# Mutating an antibody Fv against a B3 domain-containing protein

The target is a B3 domain-containing protein from Forsythieae, possibly a single domain of it.

Target (residues written without a prefix): MDTDQGKNIVLLGDKPLAAEFHRQSFFKVLLCDANFEQVRIPSGFLLHAQVTEEPFGVRTLTGPSGHKWKVKLSIEGKNIYIKDGWQRFYRENSLKDYDFLVFRQCGNFNFDVQIFDKRGVEKTNR

Starting Fv (heavy chain H: and light chain L:, each numbered sequentially): VH: QVQLVESGGGLVKPGGSLRLSCAASGFTFSDSVMSWVRQAPGKGLEWVGRIWPKDEGGTTDYAAPVKGRFTFSRDDSKNTLYLQMSSLKTEDTALYYCTTKLRDPSSGGRRPEYWGQGTLVTVSS VL: DIQMTQSPSSLSASVGDRVTITCRASQSIYRFLNWYQQKPGKAPKFLIYAANNLAGGVPSRFRGSGSGTDFTLTISSLQPEDFATYYCQQAFYETWTFGQGTKVEIK

Predicted complex (target, then binder):
């Protein structure tokens, strides 16, 4: 196993300990006014992302049930947004104000999304 | 094995037209983002543009010097990328490479980048 | 438009030397910078992606570093097969740009 391919877990500096690959993550606490139409990818994530693809174009969000949604990343100035297709993800996962989302990198700018409600309880569609 | 083979280069007069082809094999062409990159003799690399998979909109992006004069298309049934050039200028003289990035939309993020060997276009009166 | 400036434009070095090439972007591209190696008469070879990741089959003597606007390619001990032209390329914006190249020549 190449150390650059996925040795890192949260516990060791910039490299994970036991996972067979590294998964960068970010979170969002949803407010409809700010997040219904789009989600900005944090600049801190972009500074440390381990990706082989450019940060624009069509990508996949995988929800808690394993269902996949196509979204489009858009660049506006220095910022990258998840935009086209995001509203569908929002509605179909019944997202609400104060839901807490964890976006886990699943190769490049594809993400597995965990969803927690405002009580801190994970929402699973199974 | 991934292969990209360009063809269609040749000598053409300013104002003329030429169509380049890039035959691809060894990967799922219909899922790939394809690009053209050119290199004038003795000069550096210059990106020409890209074409997206049809199921992602099939759109094209072009570099400013070629916008309006060059058109990309793809034929997924023949695993072939095309570059239609028109209104050619002497500054379009270059070795034209096609390139691809393999795409895995489901997981694991690795993307080897492959290049063809190029086809030479000479625009000269 | 984003400009990519490489330094130096050329250099002469001996086998075994440490070689450093820099690339500066006119504005932040985070870590979305690729490096390519091109030998005369050959297609470019993908060398490093996302600033510091080696492409498959690239020897460990190559190392990339940097983020934001300033990036470096280092060859820790130059080998005969490393005499080539090296290009940086920003892959953040949709209109990709290459640096002008750095030619590494035998001394």
């Amino acid at each position: 196993m190449d150390t650059d391919q996925g040795k890192n877990i949260v516990l060791l500096g910039d490299k994970p300990l036991a996972a067979e690959f590294h998964r960068q993550s970010f979170f969002k606490v949803l407010l409809c006014d700010a997040n219904f139409e789009q989600v900005r990818i944090p600049s801190g994530f972009l500074l440390h992302a381990q990706v082989t693809e450019e940060p624009f174009g069509v990508r996949t969000l995988t929800g808690p049930s394993g269902h996949k949604w196509k979204v489009k990343l858009s660049i506006e100035g220095k910022n990258i947004y998840i935009k086209d297709g995001w509203q569908r993800f929002y509605r179909e996962n019944s997202l609400k104000d104060y839901d807490f989302l964890v976006f886990r990198q699943c190769g490049n700018f594809n993400f597995d999304v965990q969803i927690f409600d405002k009580r801190g309880v994970e929402k699973t569609n199974r | 094995q991934v292969q990209l083979v360009e063809s269609g280069g040749g000598l053409v007069k300013p104002g003329g037209s030429l169509r380049l082809s890039c035959a691809a094999s060894g990967f799922t062409f219909s899922d790939s983002v394809m690009s053209w990159v050119r290199q004038a003799p003795g000069k550096g690399l210059e990106w020409v543009g890209r074409i997206w998979p049809k199921d992602e909109g099939g759109t094209t992006d072009y570099a400013a010097p070629v916008k309006g004069r060059f058109t990309f298309s793809r034929d997924d049934s023949k695993n072939t990328l095309y570059l239609q050039m028109s209104s050619l200028k002497t500054e379009d003289t270059a070795l034209y490479y096609c390139t691809t990035k393999l795409r895995d939309p489901s997981s694991g993020g690795r993307r080897p980048e492959y290049w063809g060997q190029g086809t030479l276009v000479t625009v000269s009166s | 438009d984003i400009q990519m400036t490489q330094s130096p434009s050329s250099l002469s070095a001996s086998v075994g030397d440490r070689v450093t090439i820099t690339c500066r972007a006119s504005q932040s591209i985070y870590r979305f910078l690729n490096w390519y190696q091109q030998k005369p008469g050959k297609a470019p070879k993908f060398l490093i992606y996302a600033a510091n990741n080696l492409a498959g089959g690239v020897p460990s003597r190559f190392r990339g570093s940097g983020s934001g606007t300033d990036f470096t390619l280092t060859i820790s001990s130059l080998q005969p097969e490393d005499f080539a032209t090296y290009y940086c390329q920003q892959a953040f914006y949709e209109t990709w740009t290459f640096g002008q190249g750095t030619k590494v020549e035998i001394k």

All structures and outcomes here come from computational prediction, and none from experiment.

## Step 1: H:S106W + L:Y93W

H:S106 in CDR-H3 has no stable target contact, while L:Y93 in CDR-L3 rests against I75. If both become tryptophan, the parent sequence remains the better predicted binder.

The variant cannot be placed reliably on the target. Added bulk may be responsible, but neither mutation can be blamed individually. Both are dropped.

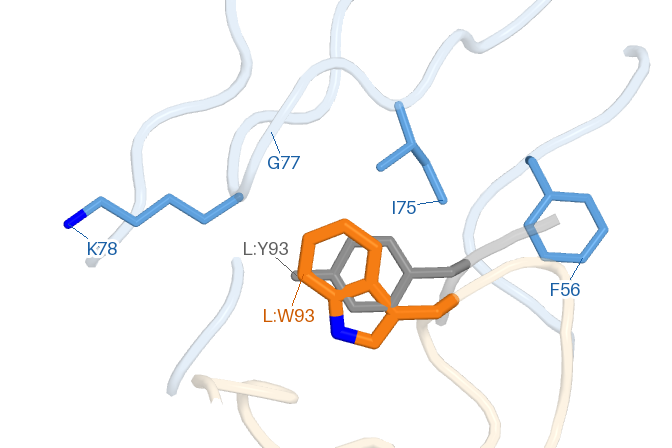
L:Y93W beside target F56, I75, G77 and K78, with the old side chain gray, the new one orange and target residues blue. Here and below, any dashes link polar atoms that lie close in one sampled model; a bond that most other predictions lack is treated as absent in the text.

## Step 2: H:G109A

The backbone of H:G109 in CDR-H3 hydrogen-bonds to T52. Introduce alanine and predicted binding hardly shifts.

H:A109 only grazes T52, E53 and N108. H:R111 loses its contact with E53 and its salt bridge to E54, and L:R31 leaves L47, suggesting these interactions are dispensable. The parent sequence stays.

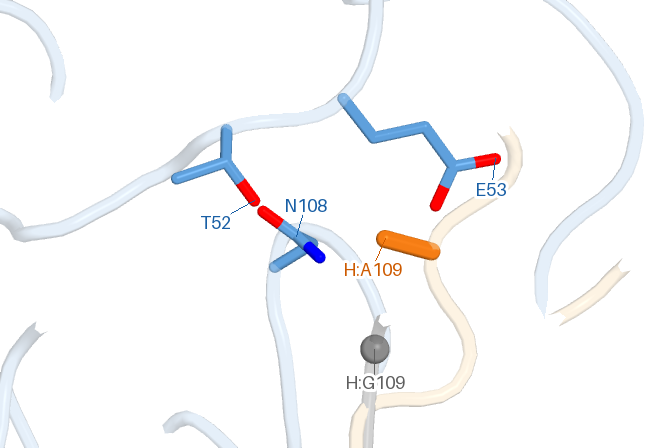
H:G109A near target T52, E53 and N108, with the old binder laid onto the new pose.

## Step 3: H:E56S

H:E56 in CDR-H2 lies against V58, on a target strand. With serine here, predicted affinity rises.

H:S56 keeps that contact. Elsewhere, L:Y93 gains a hydrogen bond to the G77 backbone, while L:R31 stops packing against L47 and H48. A small neutral side chain probably suits the hydrophobic valine better than a carboxylate does. This becomes the parent sequence.

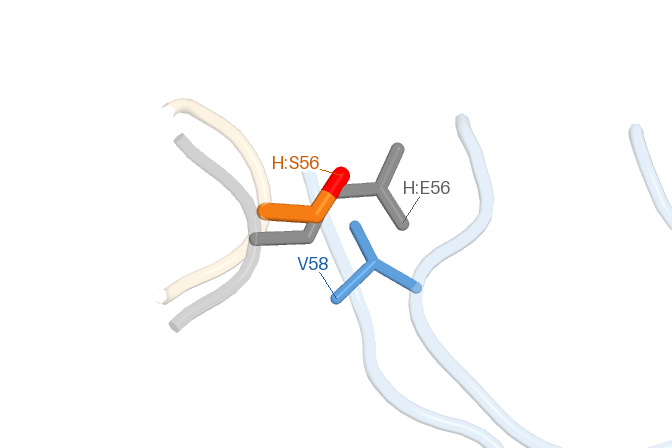
H:E56S next to target V58.

## Step 4: L:Y49W

The framework residue L:Y49 contacts T52. The tryptophan variant shows a loss of predicted affinity.

L:W49 reaches V51 as well as T52, but L:R31 loses its hydrogen bond to the A49 backbone. The larger ring may disturb the neighboring fit along this target loop. The mutation is dropped.

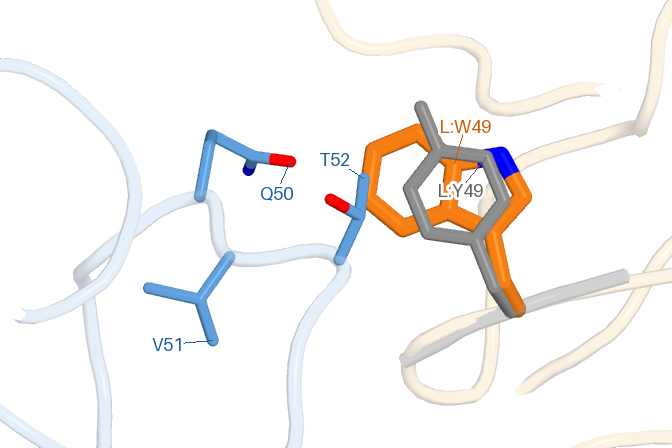
L:Y49W alongside target Q50, V51 and T52.

## Step 5: L:E94L

L:E94 in CDR-L3 sits against F56. All told, the leucine variant is predicted to bind far more weakly.

No dependable pose emerges. Leucine might seem a natural partner for phenylalanine, but glutamate's polarity or unbranched shape may be needed to organize this part of the interface. L:E94 stays.

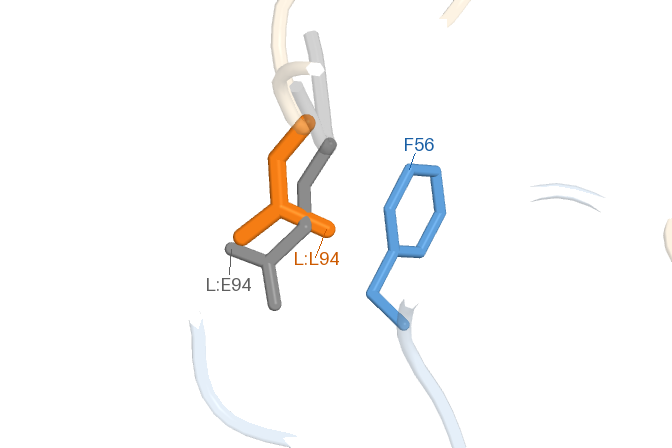
L:E94L near target F56.

## Step 6: L:F32W + L:F92Y

L:F32 in CDR-L1 contacts V51, P55 and F109, and L:F92 in CDR-L3 contacts P55, I75, K78 and I80. If both mutations go ahead, the parent sequence is expected to bind better than the variant.

L:W32 keeps its partners and hydrogen-bonds to the E53 backbone. L:Y92 trades packing against K78 for a hydrogen bond to its backbone. The new bonds may not repay the cost of burying larger, more polar rings in a hydrophobic patch. Neither mutation is kept.

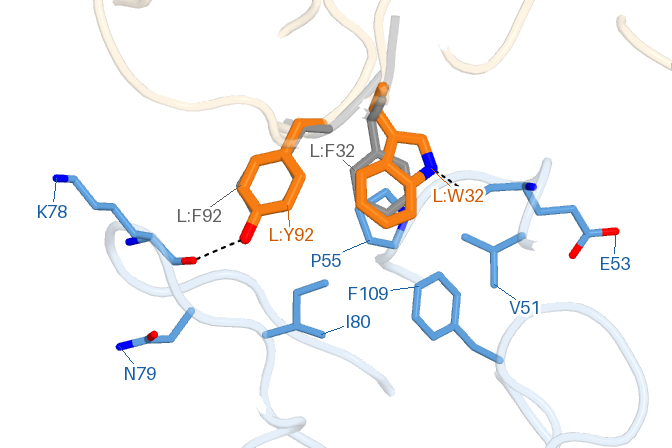
L:F32W + L:F92Y among target V51, E53, P55, K78, N79, I80 and F109.

## Step 7: H:W52F

H:W52 in CDR-H2 covers F56 and G57. Introduce phenylalanine and modelled binding is about the same.

H:F52 holds F56 but not G57, while L:E94 gains packing and a hydrogen bond to the backbone at I75. Either ring appears adequate against F56. The parent sequence keeps tryptophan.

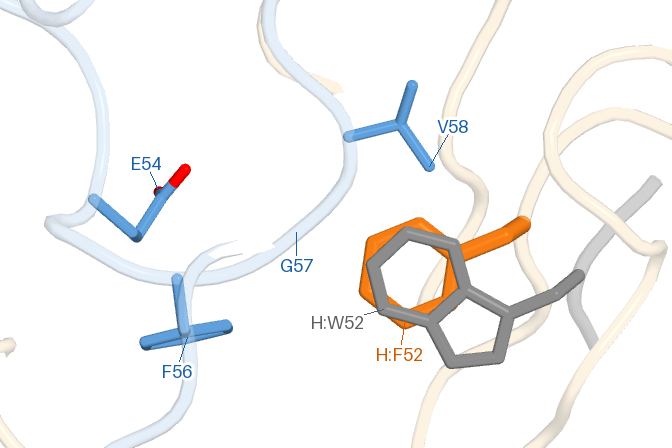
H:W52F beside target E54, F56, G57 and V58.

## Step 8: H:G109S + L:F32L + L:Y49K

H:G109 and L:Y49 both engage T52, and L:F32 lies against V51, P55 and F109. When these mutations enter together, predicted affinity falls.

L:K49 keeps T52 and forms a salt bridge with E53, but H:S109 has no lasting contact, and L:L32 contacts only T52 and P55. L:Y30 and L:R31 lose their hydrogen bonds to the target backbone, and H:R111 leaves E53. Lost aromatic packing is a plausible cause, though it is not isolated. The set is dropped.

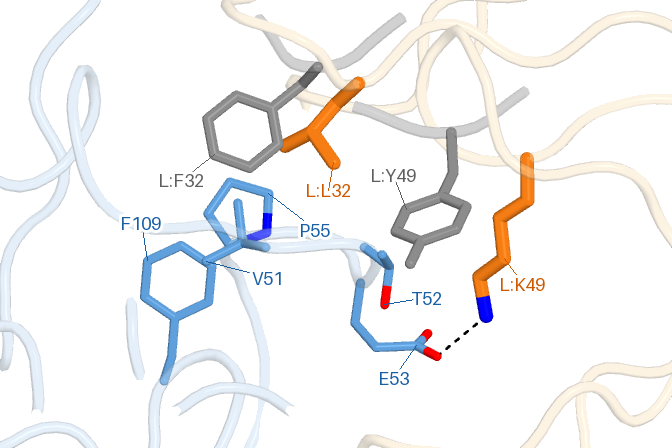
L:F32L + L:Y49K near target V51, T52, E53, P55 and F109.

## Step 9: L:R31K

L:R31 in CDR-L1 hydrogen-bonds to the A49 backbone, just past a target helix. The lysine variant shows a gain in predicted affinity.

L:K31 carries the same charge and makes the same bond, so the contacts do not explain the gain. It joins the parent sequence.

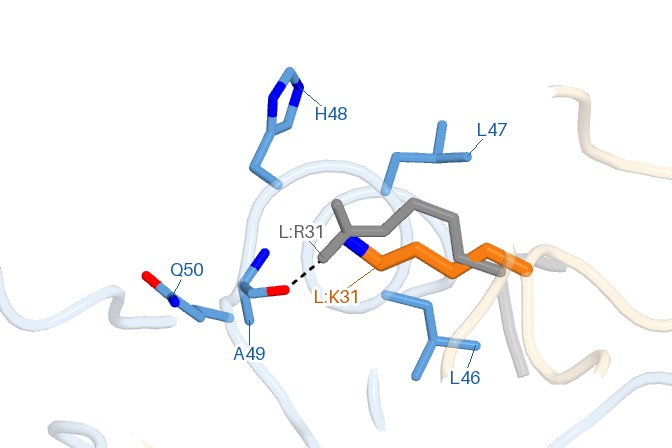
L:R31K beside target L46, L47, H48, A49 and Q50.

## Step 10: H:D104E + H:S107T + L:A91I

H:D104 and H:S107 in CDR-H3 have no stable contacts, and L:A91 in CDR-L3 brushes E54, P55 and F56. Overall, this variant is predicted to bind more strongly.

The pose moves. H:E104 and H:T107 remain unengaged, while L:I91 lightly touches the stretch from T52 to F56. H:P112 now meets T52, L:K31 meets L47, and L:Y49 meets V51. The H:R111–E54 salt bridge, L:K31–A49 hydrogen bond and L:F92–I75 contact disappear.

The gain may come from reseating the whole interface, and no single mutation can be credited. All three carry forward.

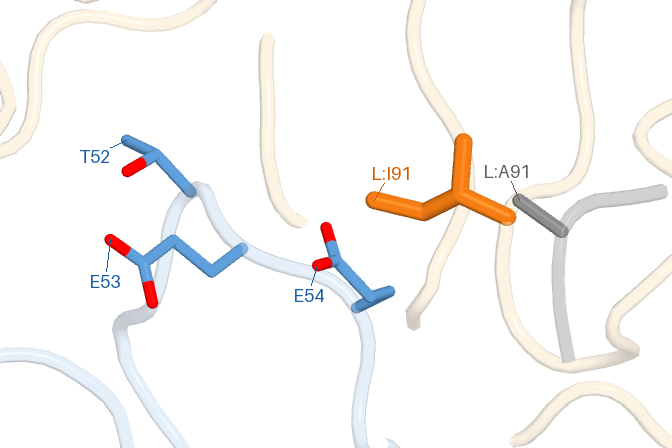
L:A91I near target T52, E53 and E54.

## Step 11: H:S56Q + H:R103Y + H:G108W

H:S56 contacts V58. In CDR-H3, H:G108 grazes T52, and H:R103 now forms salt bridges with E53 and E54, although the like-charged R59 is close. If these mutations go ahead, the parent sequence remains the stronger predicted binder.

The pose moves again. H:Q56 keeps V58, H:W108 just brushes Q50, and H:Y103 lies against E53 without the salt bridges. Removing a positive charge from this acidic pair is a likely cost, though the other mutations may contribute. None is kept.

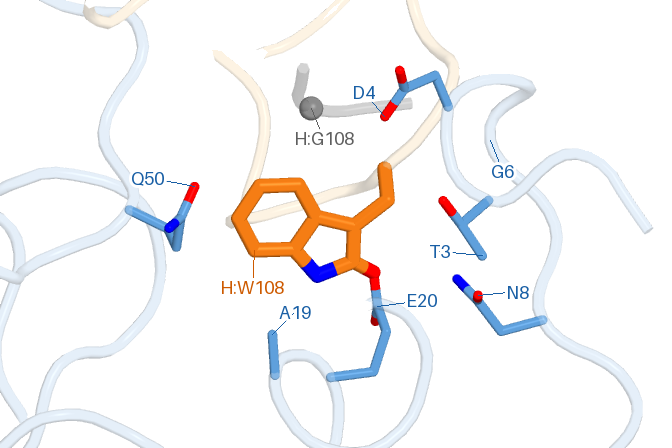
H:G108W with target Q50 and the N-terminal residues T3, D4, G6, N8, A19 and E20, the old binder laid onto the new pose.

## Step 12: L:Y93E

L:Y93 rests against I75. Introduce glutamate and predicted binding declines.

L:E93 makes only glancing contact with F56 and I75. L:F92 regains I75 and H:R111 reaches T52, but H:P112 loses T52 and L:Y49 loses V51. A carboxylate is probably a poor substitute for a ring against isoleucine. Tyrosine stays.

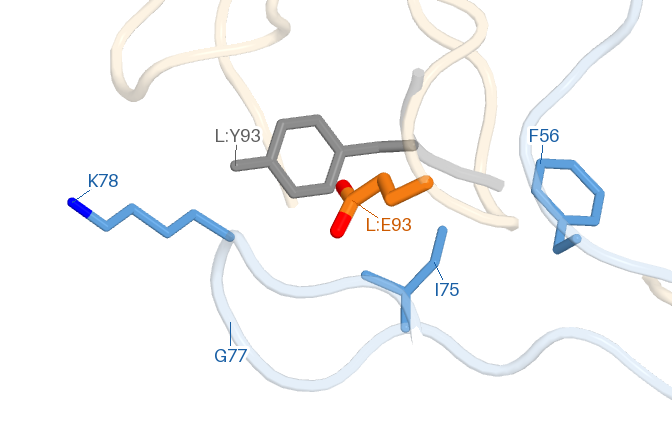
L:Y93E near target F56, I75, G77 and K78.

## Step 13: H:R111E + L:F92M

H:R111 in CDR-H3 no longer holds a stable contact, while L:F92 lies against P55, K78 and I80. With both mutations in the binder, predicted affinity rises.

H:E111 is also unengaged, and L:M92 keeps K78 and I80 but releases P55. H:E104 now contacts G107 and hydrogen-bonds to N108, and L:I91 settles against E54. Flexible methionine may ease the fit, or the charge reversal may reposition CDR-H3. Both mutations enter the parent sequence.

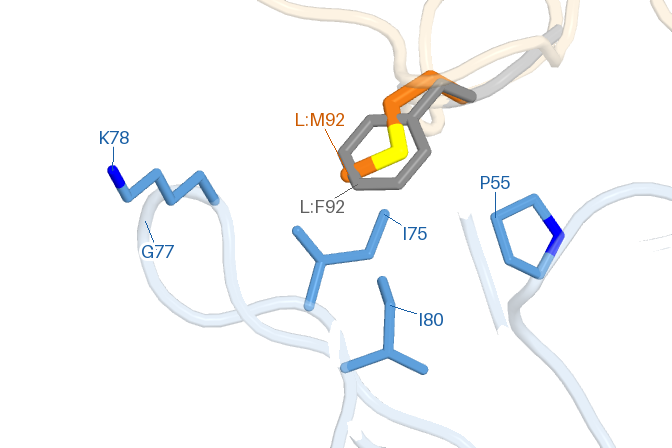
L:F92M among target P55, I75, G77, K78 and I80.

## Step 14: H:E104D + L:E94D

H:E104, though near the like-charged E53, contacts G107 and hydrogen-bonds to the side chain and backbone of N108. L:E94 sits against F56. Shortening both to aspartate gives a loss of predicted affinity.

H:D104 has no stable contact, and L:D94 only skims F56 and I75. With charge unchanged, reduced reach probably matters at one or both sites. Both glutamates stay.

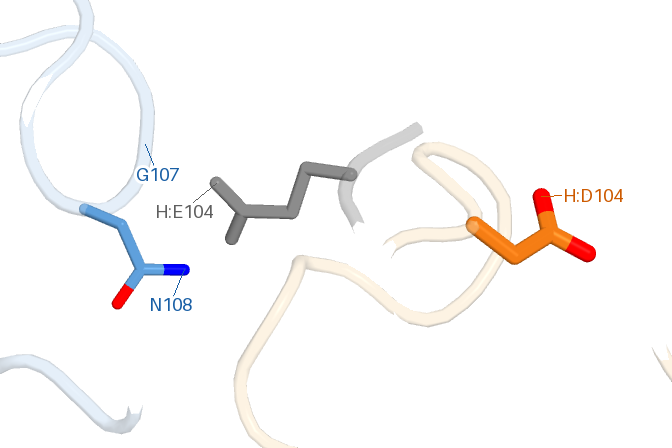
H:E104D near target G107 and N108.

## The resulting design

The best design is the step 13 variant, carrying H:E56S + H:D104E + H:S107T + H:R111E + L:R31K + L:A91I + L:F92M. It is predicted to bind far better than the starting Fv, with a confidently modelled interface.

Final sequence: VH: QVQLVESGGGLVKPGGSLRLSCAASGFTFSDSVMSWVRQAPGKGLEWVGRIWPKDSGGTTDYAAPVKGRFTFSRDDSKNTLYLQMSSLKTEDTALYYCTTKLREPSTGGREPEYWGQGTLVTVSS VL: DIQMTQSPSSLSASVGDRVTITCRASQSIYKFLNWYQQKPGKAPKFLIYAANNLAGGVPSRFRGSGSGTDFTLTISSLQPEDFATYYCQQIMYETWTFGQGTKVEIK

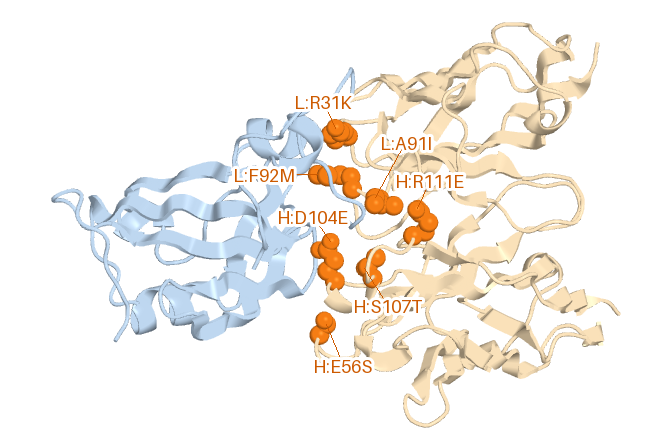
The final complex, with the target pale blue, the binder pale orange and side chains that differ from the start as orange spheres.

## What this target wants

The predictions favor a binder that surrounds the target loop from V51 to G57. F56 is held by H:R50, L:W96, L:E94 and an aromatic residue at H:52, either tryptophan or phenylalanine. The acidic E53 and E54 pair with positively charged H:R103, while L:Y49 and H:P112 cover T52.

The neighboring hydrophobic surface suits L:Y30 against L46 and L47, L:F32 against V51, P55 and F109, and L:Y93 against I75. Serine at H:56 and lysine at L:31 each improve predicted binding alone. L:I91, flexible L:M92 and an H:E104 long enough to reach N108 have support only from combined mutations.

The predictions disfavor leucine at L:94 most sharply, and also tryptophan at L:49 and glutamate at L:93. Combinations that replace L:F32 or H:R103, or shorten the glutamates at H:104 and L:94, also fare worse. Extra bulk, a new hydrogen bond or a new salt bridge does not by itself ensure a better predicted binder.